Fitting a nanobody to an anti-sigma factor antagonist

A binder for the anti-sigma factor antagonist of Desulfovibrio must cover a largely helical surface where leucines and isoleucines lie among serines and charged residues. Burying nonpolar groups is favorable, but burying polar ones is costly unless they find partners. All structures and binding changes described here are computed predictions, not laboratory observations.

The target sequence is: MMSTRQIWKAEQQGSAIALSGEIDYTVTTQVRSYLLEQAGQGTGAMSLHLGELEYLDSSGLAVLIELRRVLMQAGRSLTVTAVSAQVRKIFNLTQVGQLFGV

The starting binder, a nanobody, is: QVQLQESGGGLVQAGGSLRLSCAASGSILEYYFRGWYRQAPGKQREFVAISDRGLQADAGSVKGRFTISRDNAKNTVYLQMNSLEPEDTAVYYCNVLEGSSAYWGQGTQVTVSA

The predicted pose of the binder on its target:
Amino acid sequence: MMSTRQIWKAEQQGSAIALSGEIDYTVTTQVRSYLLEQAGQGTGAMSLHLGELEYLDSSGLAVLIELRRVLMQAGRSLTVTAVSAQVRKIFNLTQVGQLFGV
Amino acid sequence: QVQLQESGGGLVQAGGSLRLSCAASGSILEYYFRGWYRQAPGKQREFVAISDRGLQADAGSVKGRFTISRDNAKNTVYLQMNSLEPEDTAVYYCNVLEGSSAYWGQGTQVTVSA
Repeated sequence: MMSTRQIWKAEQQGSAIALSGEIDYTVTTQVRSYLLEQAGQGTGAMSLHLGELEYLDSSGLAVLIELRRVLMQAGRSLTVTAVSAQVRKIFNLTQVGQLFGV
Repeated sequence: QVQLQESGGGLVQAGGSLRLSCAASGSILEYYFRGWYRQAPGKQREFVAISDRGLQADAGSVKGRFTISRDNAKNTVYLQMNSLEPEDTAVYYCNVLEGSSAYWGQGTQVTVSA
């Protein structure tokens, strides 16, 4: 069976996870599963680097908000250390950037 | 173009309930993000509850007392507010993010008296 080529990538960058490429509704299930699994493997604050994320829509934003809530329920925090111009636009349009320290 | 109209606000006693509605006008076939926000006097606007295709999150300050739902046939999003407290007094706004385009309503006042 040929695998579907991914339009998004995740990479460990020191203590942060960098997301790159495009996150839209077609991949949000995969992204959600990956991030929640990474959260379950850690015990402290989680950091995301989104500076190379070229596209984030409303479905991707909802994943980030859910991840933050899950971490907070465990007494942990989620910080976004960088954003692309498109992600900044989404944060500005929804006025939720402060939830992530942006 | 999309216009949002909130309704259902008003004066209610503490412990009471209200249901807010956010109706969208125009042809809207795909909504991925629905959110409710509020702004109390002298405070910044804060999110209250959001929903996108089965994902839901609420602000910790509402402690699960608020439930968001929607009726796609009517292009309407609802906020069911139960066990209201005076601290819930605010202007409530709905927001729709469709892809990367955002639309806001004008707000509806909710006042909760002791």

Numbering is sequential along each chain, with no antibody scheme, and every change is made in the binder. Initially its CDR2 loop lies along target S59, A62, I65 and R69, its CDR3 meets target I90 and L93, and its framework reaches target T94, Q95 and L99. This design is the first running best.

For the mutant combining Y31H, L55N, A57L and S100V, predicted affinity improves. The binder shifts its pose. Its residue 55 moves from target A62 to R69, and its longer residue 57 from target I65 to L99. In CDR3, V100 settles against target Y55, D57 and I90, where serine only skimmed the surface, while H31 in CDR1 begins to brush target S58 and S59. Added nonpolar contact may help, but no single change can be credited. All four are carried forward.

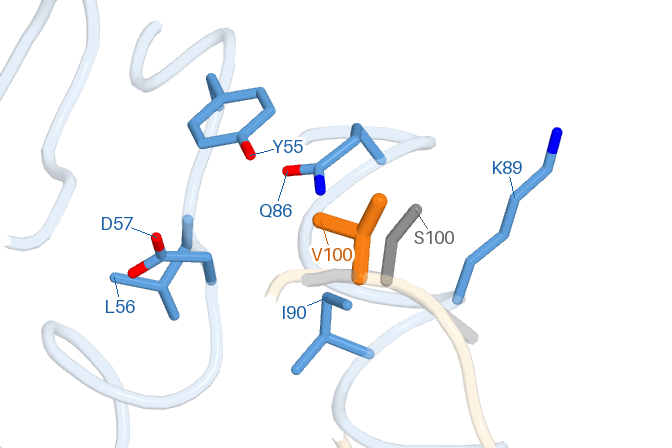
The binder's S100V change near target Y55, D57 and I90, with the old side chain gray, the new one orange and target residues blue. The close-ups each come from a single predicted structure, whose polar contacts are dashed; the text follows the consensus of the predictions, so the two can differ.

Relative to the running best, N55E leaves predicted binding about the same. The binder's asparagine already touches target R69, and glutamate turns that contact into a salt bridge. Such a pair may earn little because both charges must give up water. The change is not kept.

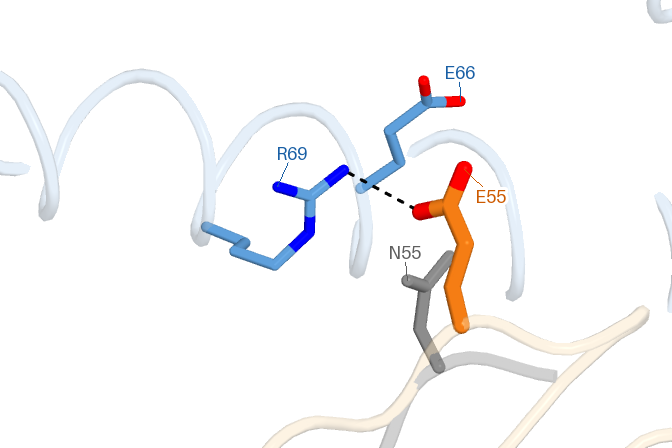
The binder's N55E change near target E66 and R69.

Engineered into the running best, D52E and L97V loosen predicted binding. Beforehand, binder D52 rests on target A62, and binder L97 on target S58 and T94. The mutant cannot be placed reliably, so its contacts offer no explanation, and both changes are dropped.

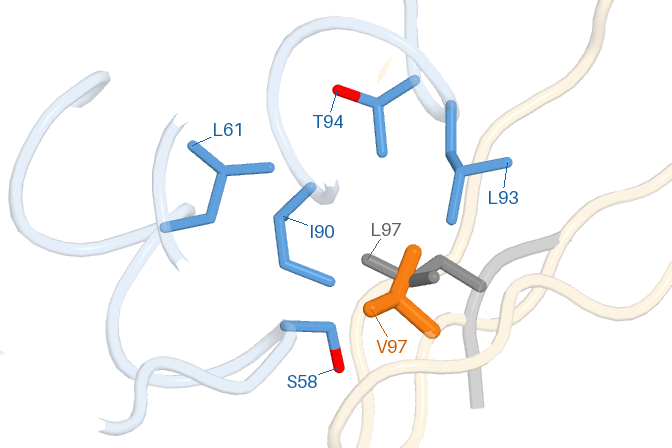
The binder's L97V change near target S58, L93 and T94.

For the D52V mutant, predicted affinity improves greatly. This CDR2 position faces target A62 before and after, and binder N55 gains contact with target E66. Alanine's methyl group offers a carboxylate nothing in return for lost water, so the benefit probably comes from replacing a poorly placed charge with a compact nonpolar group. V52 joins the running best.

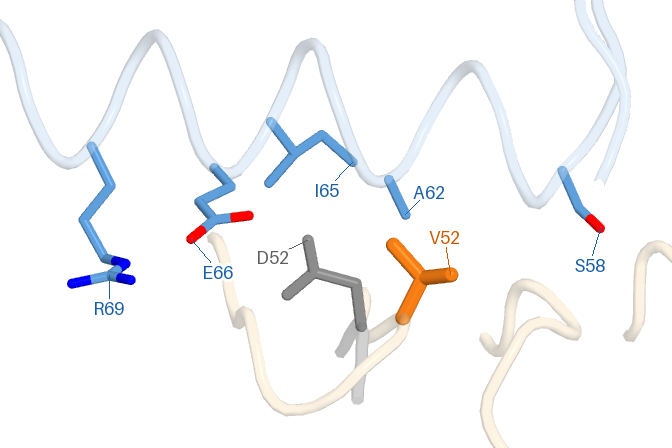
The binder's D52V change near target A62, I65 and E66.

Compared with that design, the mutant with V52T, R53S, N55V and L57A is predicted to bind about equally. Binder T52 stays on target A62, while S53 nearly loses it. Binder V55 gives up a hydrogen bond to target R69 but reaches I65, and A57 retreats from target I65 and L99. New contacts from binder F33, F47 and I50 may offset the losses. None of the changes is retained.

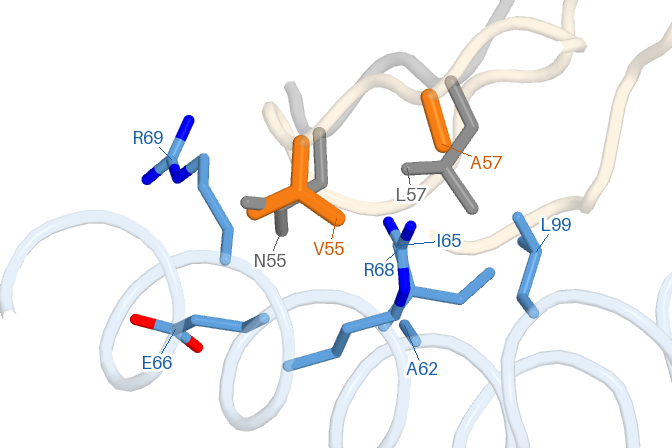
The binder's N55V and L57A changes near target I65, E66, R69 and L99.

Introduced together, L57V and V100Y weaken predicted binding. The shorter binder residue 57 keeps target I65 but loses L99. Binder Y100 spreads onto target K89 and L93 and hydrogen-bonds to the L56 backbone, while binder A102 loses target L93. Since alanine at 57 is tolerated in the previous combination, the bulky tyrosine is suspect, though unproven. Both are set aside.

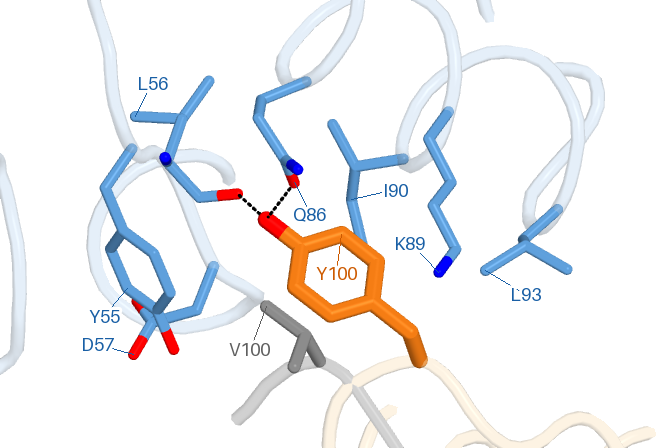
The binder's V100Y change near target Y55, L56, K89, I90 and L93.

For the mutant with F33Y and R53N, computed affinity holds steady. The binder's ring at 33 still lies against target L61 and T94, and its residue 53 still meets target A62. The added hydroxyl finds no evident partner, and the arginine's charge appears dispensable. The running best stands.

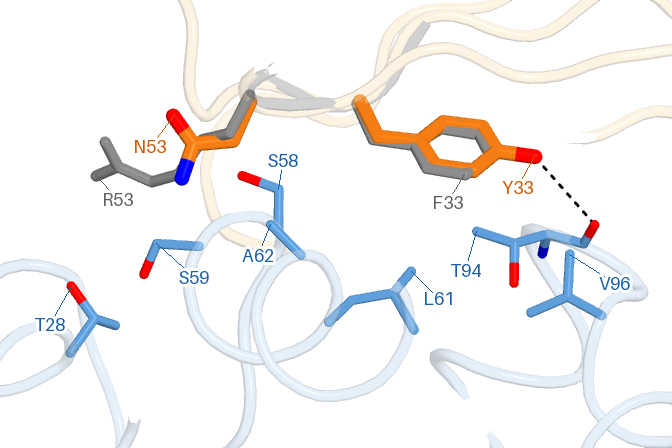
The binder's F33Y and R53N changes near target L61, A62 and T94.

Against the running best, L97S makes predicted binding deteriorate sharply. The binder's CDR3 leucine lies against target S58, and with serine the model finds no dependable arrangement. That modest contact hardly explains so large an effect, so leucine may also support the loop's shape. It stays.

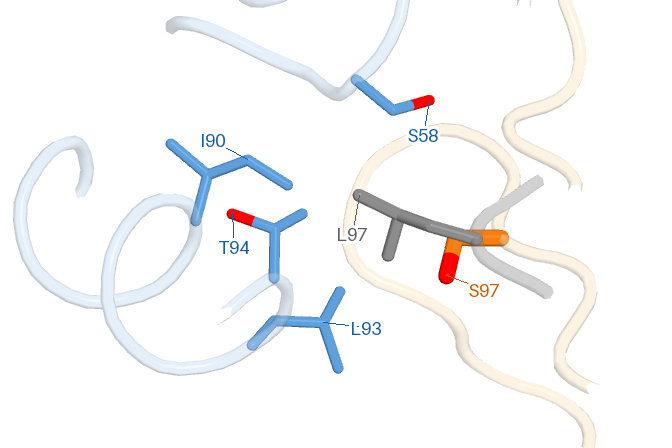
The binder's L97S change near target S58, I90, L93 and T94.

Placed in the same design, L97D greatly loosens predicted binding. Leucine's contact with target S58 again gives way to an uncertain pose. Aspartate branches much as leucine does but is charged, which suggests that outline alone is insufficient here. It is discarded.

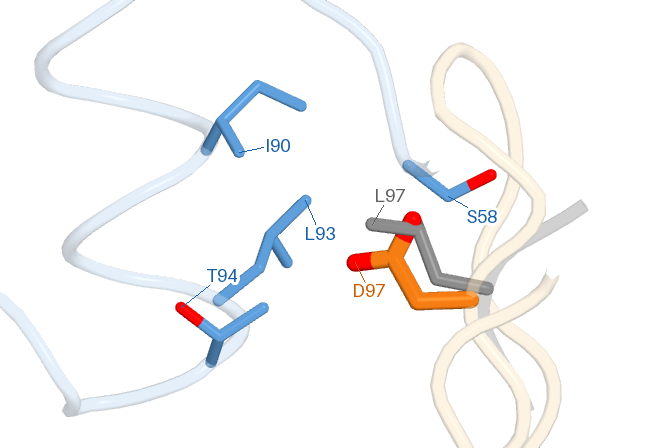
The binder's L97D change, laid onto the earlier design's pose, near target S58, I90, L93 and T94.

For the mutant with R53L and N55V, predicted affinity rises. Binder L53 touches target S59 as well as A62, and V55 trades the hydrogen bond to target R69 for contact with I65. Binder H31 also reaches target Y25. A less polar CDR2 plausibly suits this helix, although the two effects cannot be separated. Both changes enter the running best.

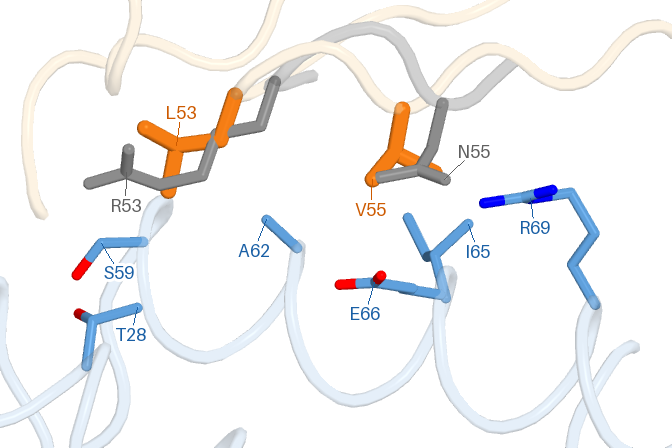
The binder's R53L and N55V changes near target S59, A62, I65 and E66.

Relative to this new design, G99Q with V100N lowers predicted affinity. The binder's backbone hydrogen bond from G99 to target S58 disappears. Binder N100 hydrogen-bonds to target Q86 and K89, but leaves the patch of Y55, D57 and I90, which the new glutamine only grazes. The polar contacts apparently fail to repay these losses, and neither change is kept.

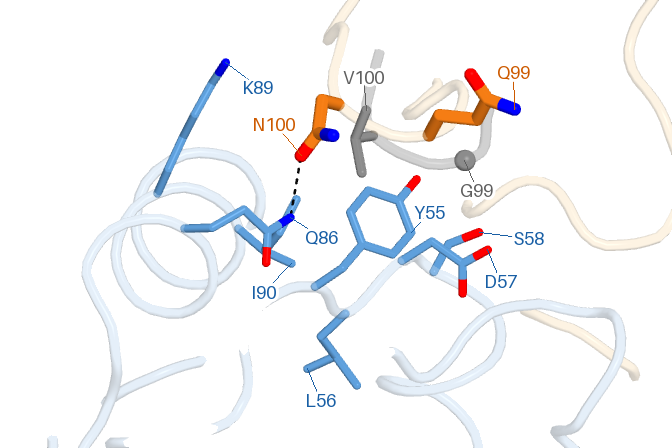
The binder's G99Q and V100N changes near target Y55, S58, Q86, K89 and I90.

Engineered into the running best, L97Y weakens predicted binding severely. The tyrosine leaves target S58 for L93 and T94, hydrogen-bonding to the L93 backbone. Meanwhile binder H31 loses its hydrogen bond to target S58, and binder L53 loses target S59 and A62. The larger ring seems to make its own contacts at the expense of other loops, so leucine is retained.

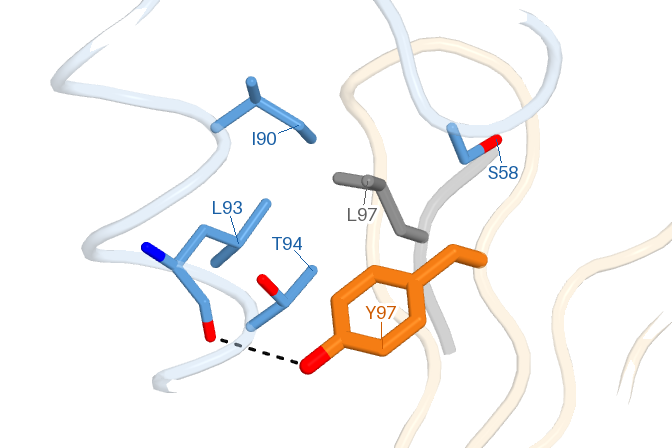
The binder's L97Y change near target S58, L93 and T94.

For the mutant carrying Y32A, F33W, L57R and G99R, predicted affinity falls steeply. Binder W33 adds contact with target I65 and V96, and binder R99 forms a salt bridge with target D57. However, binder R57 abandons target I65 and L99 and sits near the like charge of R68. Binder residue 32 loses a faint contact with target S58, and H31 loses target Y25 and S58. Repulsion is one plausible cause among several, and all four changes are dropped.

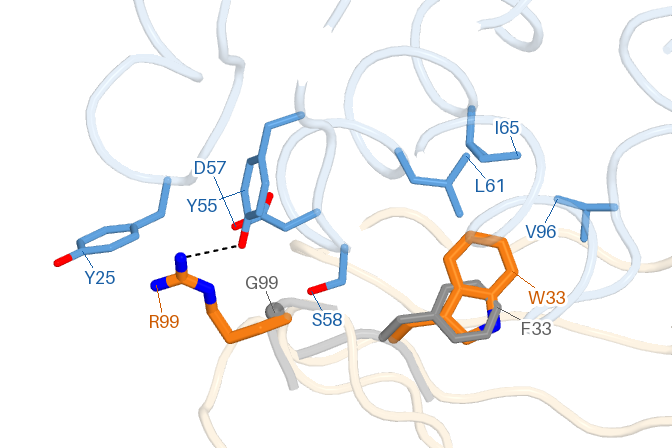
The binder's F33W and G99R changes near target Y25, D57, L61, I65 and V96.

Compared with the running best, F33L with V55N strengthens predicted binding. Binder L33 keeps target L61 and exchanges T94 for S58, while the restored N55 hydrogen-bonds to target R69 again. Framework residues R45 and F47 gain backbone hydrogen bonds with target Q95, although binder L53 loses most of its contact. The smaller residue 33 may let the framework settle closer, but its effect is not isolated. Both changes are carried forward.

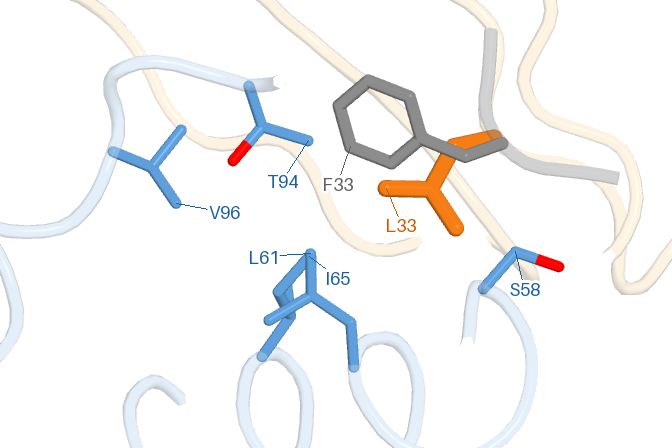
The binder's F33L change near target S58, L61 and T94.

Added to that design, I28N and V100S loosen predicted binding markedly. Binder residue 28 has no lasting target contact in either form. Serine at 100 only skims target Y55 and I90, which valine covers, and binder H31, L33 and L57 also lose contacts. Lost nonpolar packing is a likely cause, though an indirect effect of I28N remains possible. Neither is adopted.

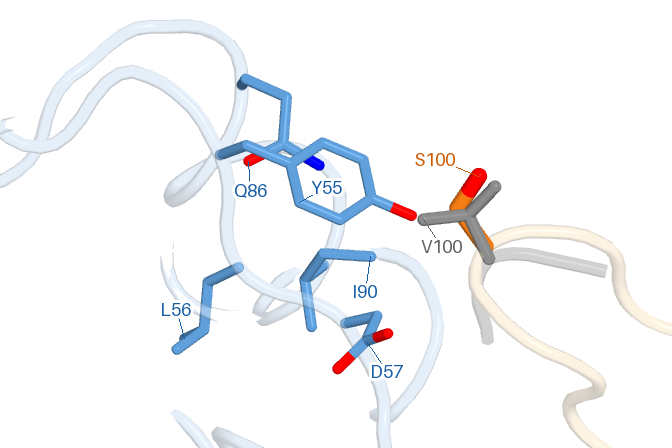
The binder's V100S change near target Y55, D57 and I90.

For the mutant with N55K and L97S, computed affinity declines greatly. Binder K55 swaps the hydrogen bond to target R69 for a salt bridge with E66. Binder S97 retains only faint contact with target S58, and binder L33 loses target S58 and L61. L97S alone is very damaging in an earlier design, so it could account for this result. The running best is unchanged.

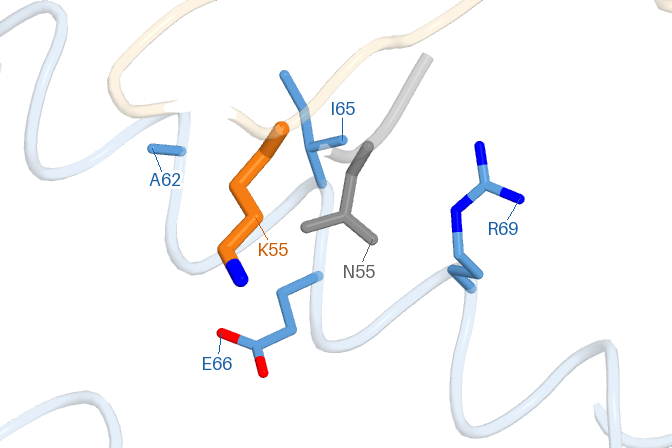
The binder's N55K change near target I65, E66 and R69.

Relative to the running best, I50P, L53F, G54R and L97E together make predicted binding much worse. Beforehand, binder I50 and L53 touch the target lightly, G54 makes a backbone hydrogen bond with target R69, and L97 makes one with target S58. The mutant has no trustworthy pose, leaving the cause unresolved, though proline and the loss of glycine could both strain CDR2. None is kept.

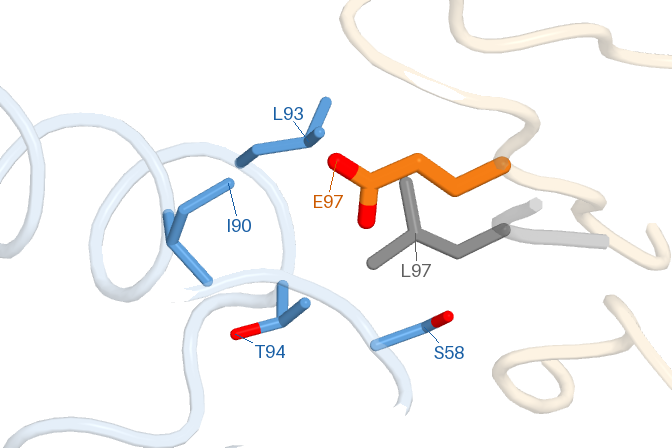
The binder's L97E change, laid onto the earlier design's pose, near target S58, I90, L93 and T94.

The best design overall carries Y31H, F33L, D52V, R53L, L55N, A57L and S100V. Its interface is modelled with confidence, and it is predicted to bind far better than the starting nanobody.

Its sequence is: QVQLQESGGGLVQAGGSLRLSCAASGSILEHYLRGWYRQAPGKQREFVAISVLGNQLDAGSVKGRFTISRDNAKNTVYLQMNSLEPEDTAVYYCNVLEGVSAYWGQGTQVTVSA

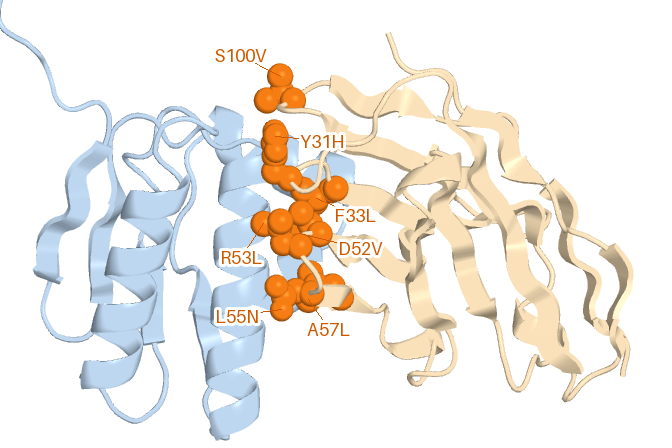
The final complex, with the target pale blue, the binder pale orange and side chains that differ from the start as orange spheres.

The predictions favor a binder that meets this target with small or medium nonpolar side chains, supported by backbone hydrogen bonds. The clearest preferences are valine at binder 52, opposite target A62, and leucine at binder 97, beside target S58. Evidence from combined changes also favors binder V100 against target Y55 and I90, binder L33 against target L61, and binder L57 against target I65, V96, L99 and F100. Binder 55 is more permissive, with asparagine supplying a hydrogen bond to target R69. Binder H31 and G99 hold target S58 through backbone hydrogen bonds, while framework Y37, R45 and F47 engage target T94 and Q95.

The predictions disfavor an acidic residue facing target A62 and every tested replacement of binder L97. Less conclusively, they disfavor polar or bulky residues at binder 100 and a positive charge near target R68. An extra salt bridge or hydrogen bond is not in itself expected to improve binding, especially when it displaces nonpolar packing.